# Lecture Notes: Building a Minibinder Against eIF5A

The target was eukaryotic translation initiation factor 5A (eIF5A) from Symbiodiniaceae, a family of algae. The sequence modeled may cover only one domain of it. eIF5A is best known for helping ribosomes through stretches that are hard to translate, such as runs of proline.

Target sequence: MQRNLDNEMDFERTDAGASQTYQQQAGTIKKGSYVMLKGHPCKIMEVTTFSPGKHGHAKAHMVGLDIFTGKKYEETSQTSHNMDVPVVTKTEYPLMNLNADTGAVSLLRDNGELKIDLNLPAAPAGKPTEDDAKLQADILRAFAKDLLITLNVIAACGMEKVISFSATD

The site lay mostly on target strands and the loops joining them. It offered greasy side chains (P94, M96, L108, L148), a polar patch around N97, and acidic residues (D110, D146, D169).

The binder was a 71-residue helical minibinder.

Starting design: QNRPGWTRQDRENEALVQQAIQVYLRAVRERSTRLSGEEREILRRAKAYGPRAKDEIQADTIRYILKVFGL

Computed backbone of the complex, before any changes:
Amino acid sequence: MQRNLDNEMDFERTDAGASQTYQQQAGTIKKGSYVMLKGHPCKIMEVTTFSPGKHGHAKAHMVGLDIFTGKKYEETSQTSHNMDVPVVTKTEYPLMNLNADTGAVSLLRDNGELKIDLNLPAAPAGKPTEDDAKLQADILRAFAKDLLITLNVIAACGMEKVISFSATD
Amino acid sequence: QNRPGWTRQDRENEALVQQAIQVYLRAVRERSTRLSGEEREILRRAKAYGPRAKDEIQADTIRYILKVFGL
Repeated sequence: MQRNLDNEMDFERTDAGASQTYQQQAGTIKKGSYVMLKGHPCKIMEVTTFSPGKHGHAKAHMVGLDIFTGKKYEETSQTSHNMDVPVVTKTEYPLMNLNADTGAVSLLRDNGELKIDLNLPAAPAGKPTEDDAKLQADILRAFAKDLLITLNVIAACGMEKVISFSATD
Repeated sequence: QNRPGWTRQDRENEALVQQAIQVYLRAVRERSTRLSGEEREILRRAKAYGPRAKDEIQADTIRYILKVFGL
């Protein structure tokens, strides 16, 4: 399922799961795309391109939010330089089981195996944001109503986080 | 043998759960909840097994799948 998304890369990859990053010129990076900023996987919120002085090489100033922590990072690079771009996957998983006490979830992979290594929706650093807490409460409420639930999980750089869900009758 | 302490019957029951999962995955791939006779029999057996499932995960997996097909 994940391999059929619009995020298919043009590089000579035969197995999309092997590499954590690839390179892309700074000048091609747009708002809404992903870039490693200061070693952190970020979603770009703002890109400003400028030429310092009459004779300076064009530069891009990028502002992004860490995908997992929400922390802001900034970096400036010449537009001709390569930046590391994380391979970001977003996967939908049916929610097979939820432990309301621990937050542990059992998710169904597209190969039939269960994914059991995630908890709702704790921040990796241990303190959930208000948005994380609301998401957890909403999922628990939907689960208590015996709805069919699908969790949306973002993954990059060996980290994963539940970012949203859908629920039907 | 996947887990310590599993009997032959436990392994056969896990295989049944896996078959039910494959019915679900086929439905997702083909965007159709229409069941063949074989698939209907698999889900019938899974429904009968669910109340005595070996663990909560198997039981909830069966419940989810049956609900997708209206069973």

Two of its helices met the target. Helix 1 lay near P94, L108, D110 and G112, while helix 3 ran past M96, N97, D146 and L148. Each round changed the working design, meaning the best version so far. Structures and binding changes alike were computed, and no experiment has confirmed them.

## 1. D60->N

Binder residue D60, on helix 3, hydrogen-bonded to the target's N97 and packed against it. The mutation swapped its acid for the matching amide, which is similar in size but uncharged.

As long as D60->N was included, the binder was predicted to outbind the starting design, so the mutation was kept. N60 still hydrogen-bonded to N97. A likely reason is that a neutral amide suits a neutral, polar partner better than a charged acid does.

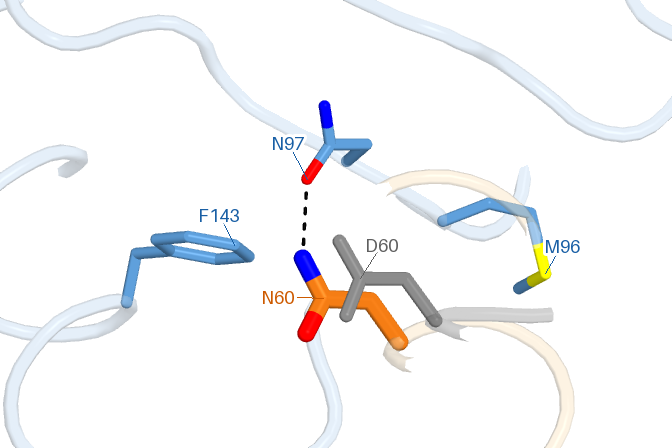
Close-up of D60->N, with the old side chain in gray, the new one in orange and the target's M96, N97 and F143 in blue. Here and below, any dashes link polar atoms that lie close in one sampled model; the description keeps to bonds found in a majority of the models.

## 2. N60->L/R63->N

Two helix 3 residues changed together. N60 held the hydrogen bond to the target's N97, and R63 formed a salt bridge with the target's D146.

Predicted binding strength for the N60->L/R63->N variant was far lower than for the working design, which stayed as it was. L60 only grazed M96 and N97, N63 had no lasting contact, and the binder's pose shifted, with I57 moving from N97 to L114. Losing both polar links probably hurt, but the pair cannot be separated.

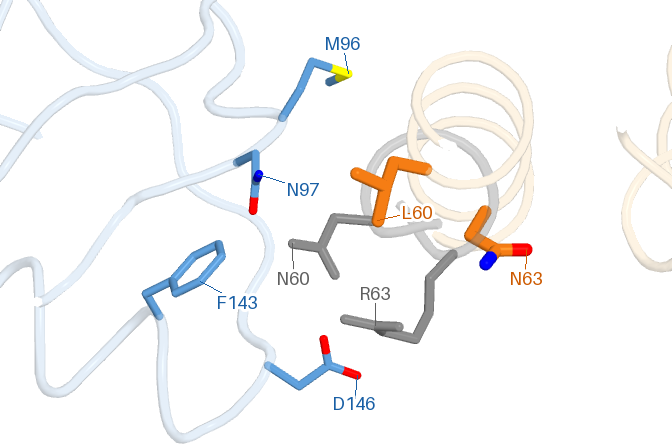
Close-up of N60->L/R63->N, with the target's M96, N97, F143 and D146.

## 3. Q1->M/I57->V

Q1 sat in the loop at the binder's start and had no steady contact with the target. I57, on helix 3, packed against the target's N97. The second mutation trimmed it to a slightly smaller greasy residue.

When Q1->M/I57->V was modeled, the complex with the target was stabilized relative to the working design, and both mutations were carried forward. V57 still packed on N97 and M1 still touched nothing steadily. The contacts do not explain the gain, nor do they show which mutation earned it.

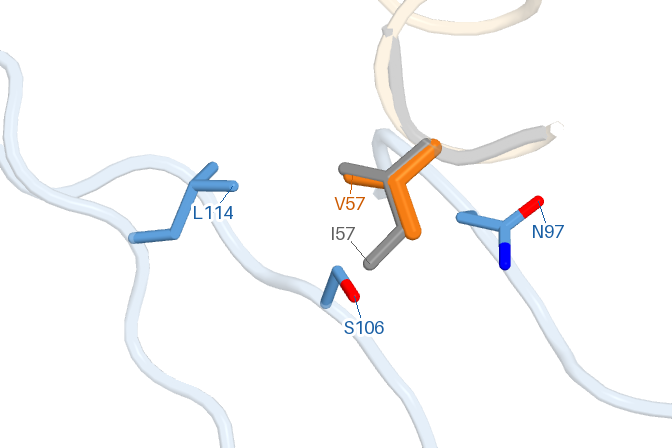
Close-up of I57->V, with the old binder laid onto the new pose and the target's N97, S106 and L114.

## 4. Q18->H/R63->Q

Q18, on helix 1, made only slight contact with the target's G112. R63, on helix 3, packed on D146 and held a salt bridge with it. Glutamine is polar but cannot supply the positive charge.

Carrying Q18->H/R63->Q, the binder was probably a much weaker one than the working design, and the pair was dropped. The model could not place the variant reliably, so its new contacts are unknown. Loss of the charge facing D146 is a plausible cause, though Q18->H may have contributed.

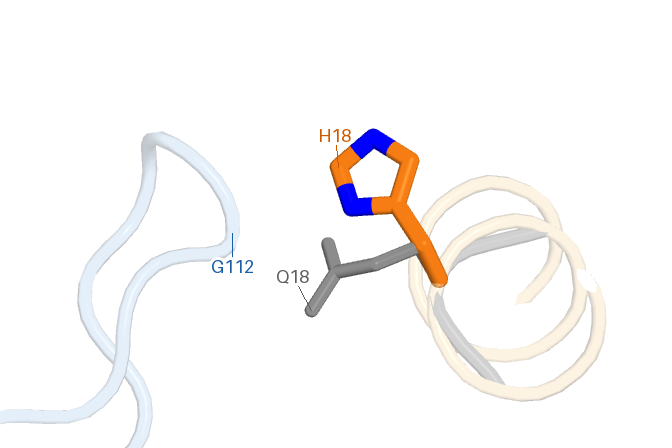
Close-up of Q18->H, with the variant laid onto the earlier design's pose and the target's G112.

## 5. P51->K

P51 sat in a binder loop, away from the target. The mutation replaced a rigid residue with a long, flexible, positively charged one.

As a result of P51->K, predicted affinity decreased sharply, and the working design kept its proline. K51 made no steady contact either, so the interface does not explain the loss. Proline restricts the backbone, and the loop may have relied on that.

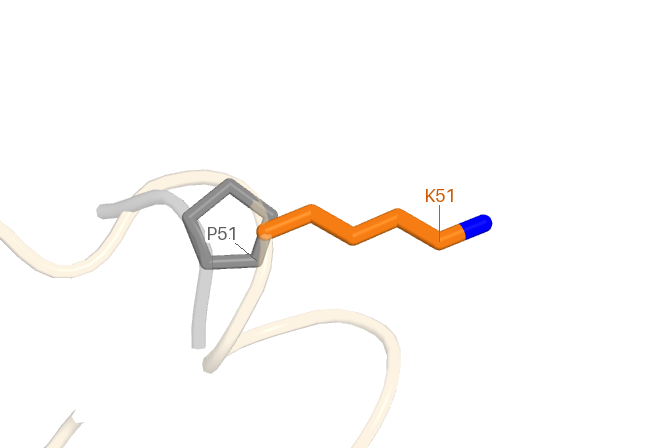
Close-up of P51->K, where no target residue is close enough to be drawn.

## 6. Y64->F

Y64, on helix 3, packed against the target's P94, M96 and L148. Phenylalanine keeps the aromatic ring and removes only the hydroxyl.

As long as Y64->F was included, the binder was predicted to underperform the working design by a wide margin, so the tyrosine stayed. F64 packed on the same three residues. The hydroxyl is the only chemical difference, so it presumably mattered, but the listed contacts do not show how.

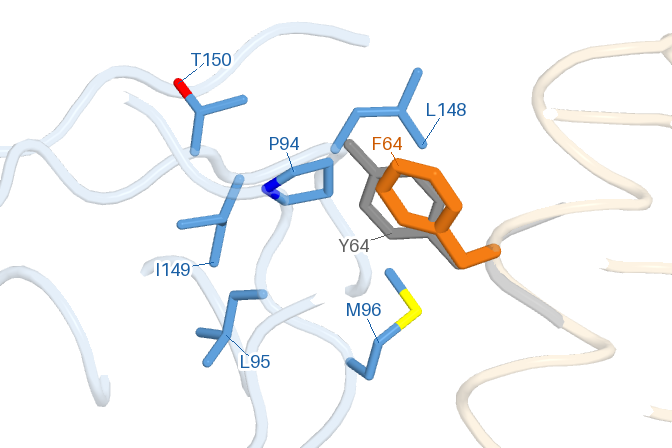
Close-up of Y64->F, with the target's P94, L95, M96, L148, I149 and T150.

## 7. L25->E

L25, on helix 1, packed against the target's D110. The mutation put an acid where a greasy side chain had been.

Predicted binding strength for the L25->E variant was far lower than for the working design, and the leucine was retained. No reliable pose emerged for the glutamate. Two negative charges near each other repel, which probably made E25 a poor neighbor for D110.

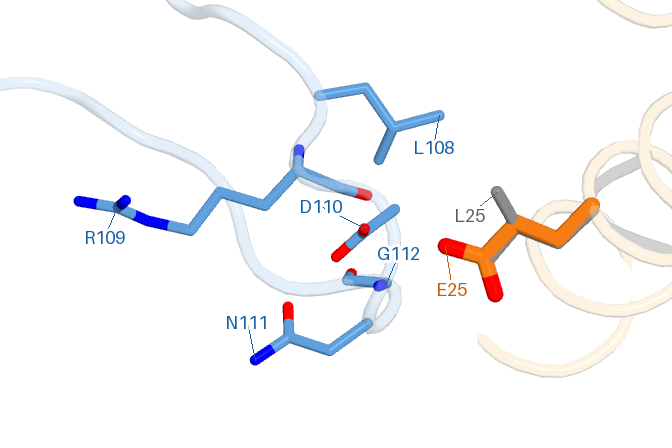
Close-up of L25->E, with the variant laid onto the earlier design's pose and the target's L108, R109, D110, N111 and G112.

## 8. K67->I

K67, on helix 3, did two jobs. Its charge formed a salt bridge with the target's D146, alongside a hydrogen bond to that residue's backbone, and its chain packed on L148. Isoleucine could attempt only the greasy job.

When K67->I was modeled, the complex with the target was strongly destabilized compared with the working design, so the lysine stayed. I67 still packed on L148, but both links to D146 were gone. Packing alone apparently could not make up for the missing charge.

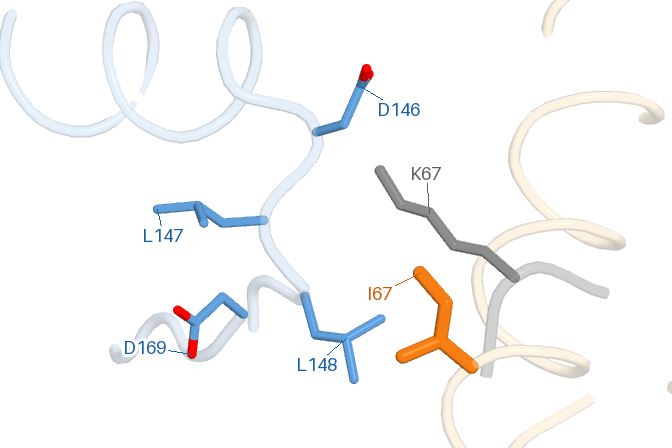
Close-up of K67->I, with the target's D146, L147, L148 and D169.

## 9. K67->H

The same lysine, with the same contacts to D146 and L148, was changed again. Histidine can form hydrogen bonds, but it is shorter than lysine and mostly uncharged at neutral pH.

Carrying K67->H, the binder was probably far weaker than the working design, and the mutation was not kept. H67 packed on L148 and hydrogen-bonded to the backbone of D169. Elsewhere, N60 gained a hydrogen bond to the backbone of M96, and Y64 gained one to T150. These additions did not rescue the prediction, which again suggests that lysine's full positive charge was valuable.

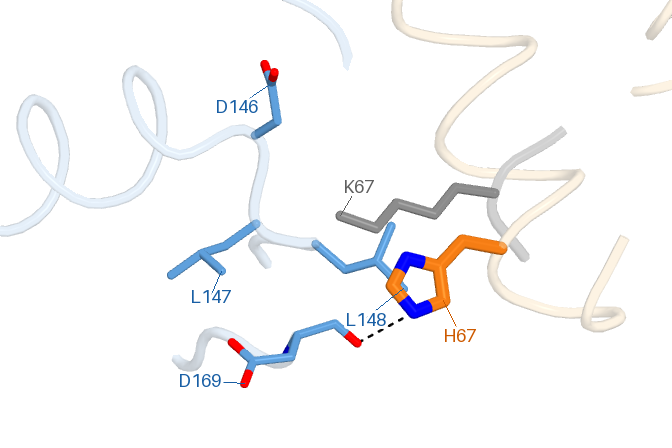
Close-up of K67->H, with the target's D146, L147, L148 and D169.

## 10. V68->F

V68, near the end of helix 3, packed against the target's L148. The mutation replaced a small branched side chain with a large aromatic one.

As a result of V68->F, predicted affinity increased, and F68 joined the working design. It packed on L148 as the valine had, while K67 lost its hydrogen bond to the backbone of D146. The larger greasy surface against L148 probably outweighed that loss.

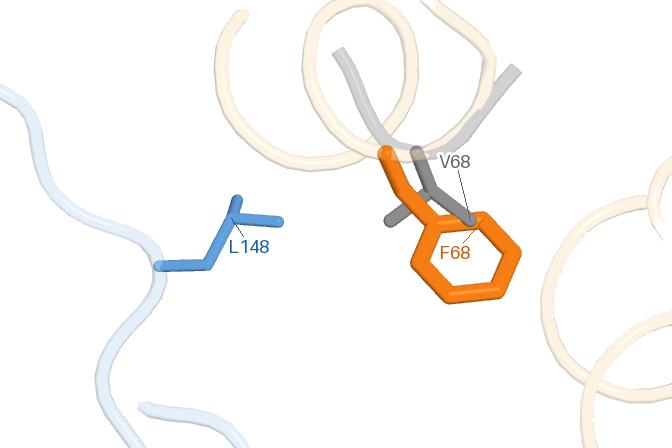
Close-up of V68->F, with the target's L148.

## 11. A59->R

A59 was on helix 3 but made no steady contact with the target. The mutation exchanged a tiny side chain for a long, positively charged one.

As long as A59->R was included, the binder was predicted to track the working design closely, so the alanine stayed. R59 found no steady partner on the target, which fits the flat result.

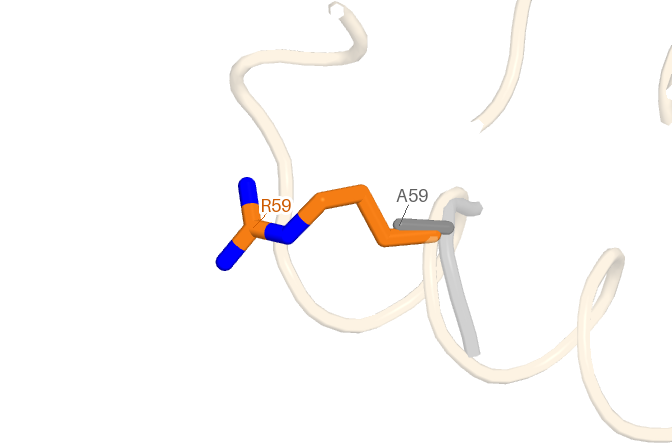
Close-up of A59->R, where no target residue is close enough to be drawn.

## 12. L25->Y

Helix 1's L25, which packed on the target's D110, was tried as an aromatic. Tyrosine is larger than leucine and adds a hydroxyl.

Predicted binding strength for the L25->Y variant was far lower than for the working design, which kept L25. Yet Y25 packed on P94, L108, R109 and D110, and hydrogen-bonded to the backbone of L108. Y64 and K67 also gained hydrogen bonds to the backbones of I149 and D146. Meanwhile Y24 lost L108, V57 left N97 for L114, and Y64 lost L95. The bulkier side chain may have disturbed its neighbors more than its own contacts repaid.

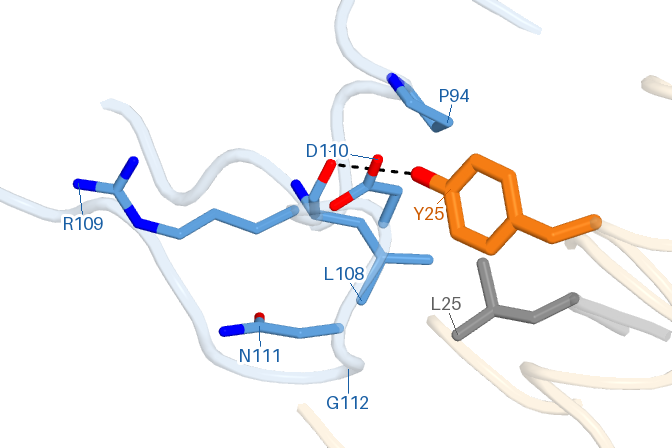
Close-up of L25->Y, with the target's P94, L108, R109, D110, N111 and G112.

## 13. Y24->F

Y24, on helix 1, packed against the target's P94 and L108. The mutation removed its hydroxyl and kept the ring.

When Y24->F was modeled, the complex with the target was essentially unaffected relative to the working design, and Y24 stayed. F24 packed on the same pair. Y64 gained a hydrogen bond to the backbone of I149, while I21 lost its packing on G112. The ring seems to be what counted here.

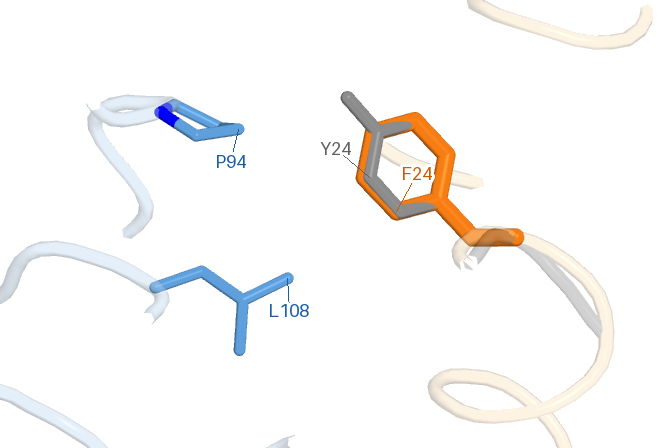
Close-up of Y24->F, with the target's P94 and L108.

## 14. Q22->L

Q22, on helix 1, made only faint contact with the target's N111 and G112. Leucine is similar in size but greasy.

Carrying Q22->L, the binder was probably no different from the working design, so the glutamine was left in place. L22 had no steady contact, and L25 no longer packed on D110. So little rested on Q22 that its loss probably cost little.

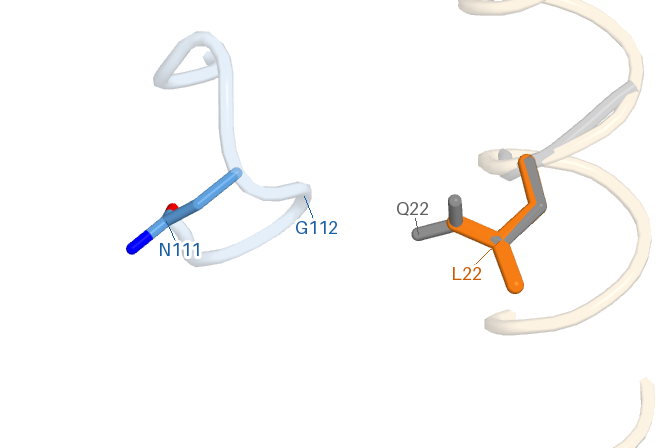
Close-up of Q22->L, with the target's N111 and G112.

## 15. Y24->E

Y24 came up again, still packed on P94 and L108. This time the ring gave way to a charged acid.

As a result of Y24->E, predicted affinity decreased sharply, and the working design was unchanged. The model gave no dependable placement for E24. A charged side chain is a poor match for a greasy pair like P94 and L108.

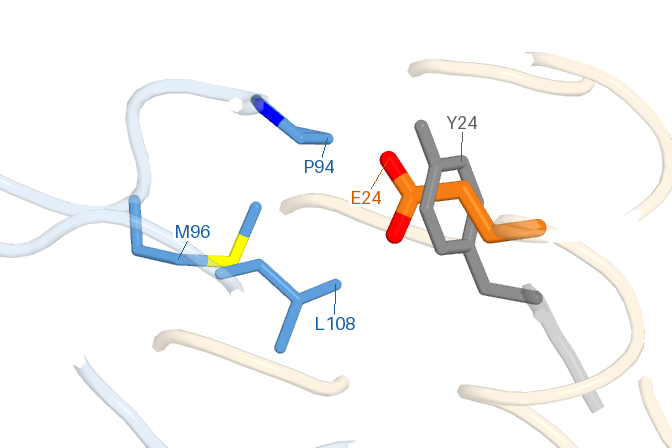
Close-up of Y24->E, with the target's P94, M96 and L108.

## 16. F68->L

F68, on helix 3, packed on the target's L148. Leucine is also greasy but smaller, and it has no ring.

As long as F68->L was included, the binder was predicted to fall far short of the working design, so the phenylalanine stayed. L68 only brushed L148. K67 regained its hydrogen bond to the backbone of D146, but that did not offset the damage. The lost aromatic surface is the likely cause.

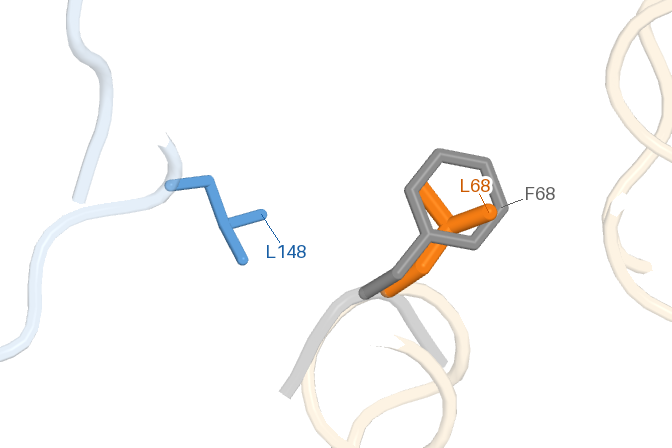
Close-up of F68->L, with the target's L148.

## 17. F68->Y

The same residue, packed on L148, was next changed to tyrosine, which keeps the ring and adds a hydroxyl.

Predicted binding strength for the F68->Y variant was level with that of the working design, and F68 remained. Y68 still packed on L148. The ring appears to matter at this position, while the hydroxyl makes little difference.

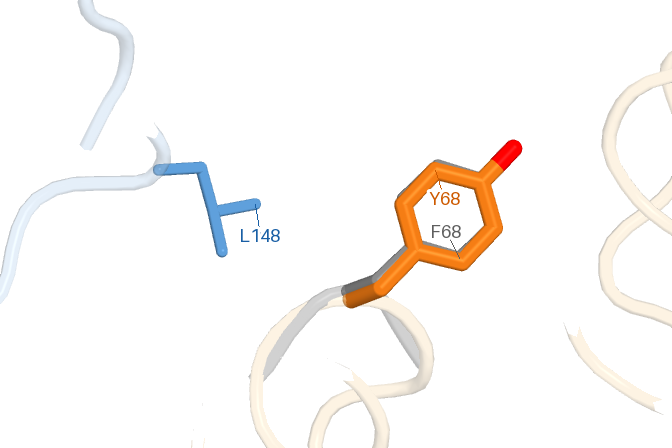
Close-up of F68->Y, with the target's L148.

## 18. E56->Q

E56, on helix 3, lightly touched the target's N97. Glutamine has nearly the same shape without the negative charge.

When E56->Q was modeled, the complex with the target was about as stable as the working design, which kept E56. Q56 touched N97 just as lightly. With so slight a contact, the charge probably had little to act on.

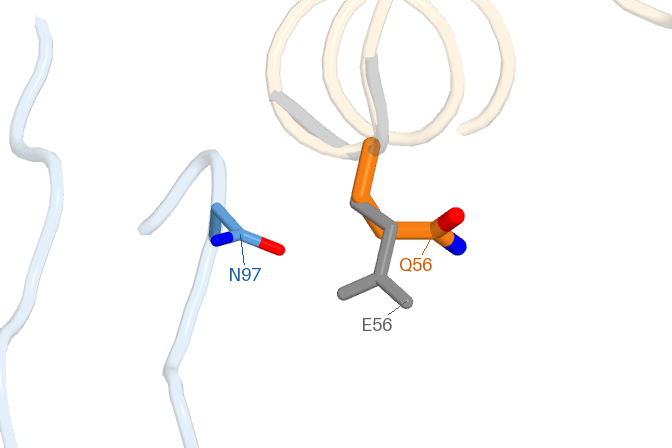
Close-up of E56->Q, with the target's N97.

## 19. V28->A

V28 was on helix 1, with no steady contact with the target. Alanine is smaller but still nonpolar.

Carrying V28->A, the binder was probably no different from the working design, and the valine was kept. A28 made no steady contact either, in keeping with a position that sits outside the interface.

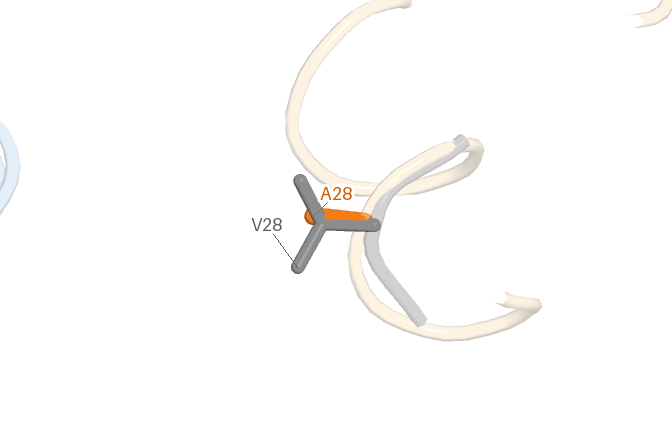
Close-up of V28->A, where no target residue is close enough to be drawn.

## The Final Design

The best design carried Q1->M, I57->V, D60->N and V68->F, and was predicted to bind far better than the starting design.

Final design: MNRPGWTRQDRENEALVQQAIQVYLRAVRERSTRLSGEEREILRRAKAYGPRAKDEVQANTIRYILKFFGL

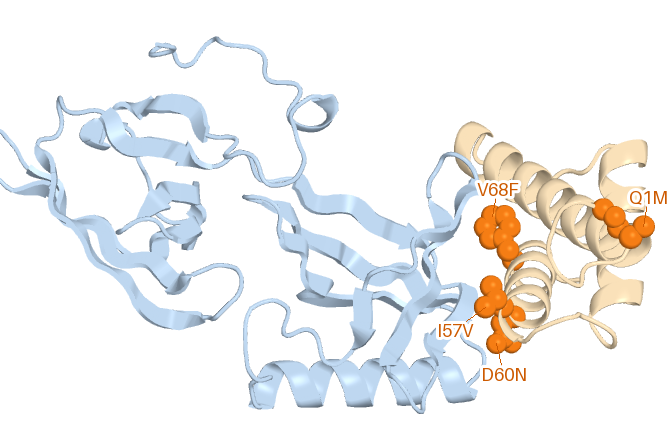
The whole final complex, with the target in pale blue, the binder in pale orange and the side chains that differ from the start as orange spheres.

## What This Target Wants From a Binder

The predictions favored a binder whose two helices divide the work. On helix 1, position 24 wants an aromatic ring against P94 and L108: tyrosine and phenylalanine scored alike, and glutamate failed. Position 25 favored leucine near D110, since both an acid and a bulkier tyrosine did badly.

On helix 3, position 60 favored a neutral amide facing N97. Position 64 favored tyrosine over phenylalanine, even though their packing matched. Position 67 wants lysine, which can pair its charge with D146 while packing on L148; neither isoleucine nor histidine replaced it. Position 68 wants an aromatic ring on L148, with valine and leucine both weaker. Arginine at 63 probably helps through D146, but it was only ever changed alongside another residue. Valine at 57 also arrived with a partner, so its own share is unknown.

Avoid placing acids beside D110 or against the greasy P94 and L108, and avoid giving up positive charge near D146. Proline at 51 is worth keeping, although its contacts do not say why. Positions 22, 28, 56 and 59 tolerated the single change tried at each, so they offer some freedom. The broader lesson is that added contacts did not guarantee a better prediction: L25->Y and K67->H both gained some and still fell well behind.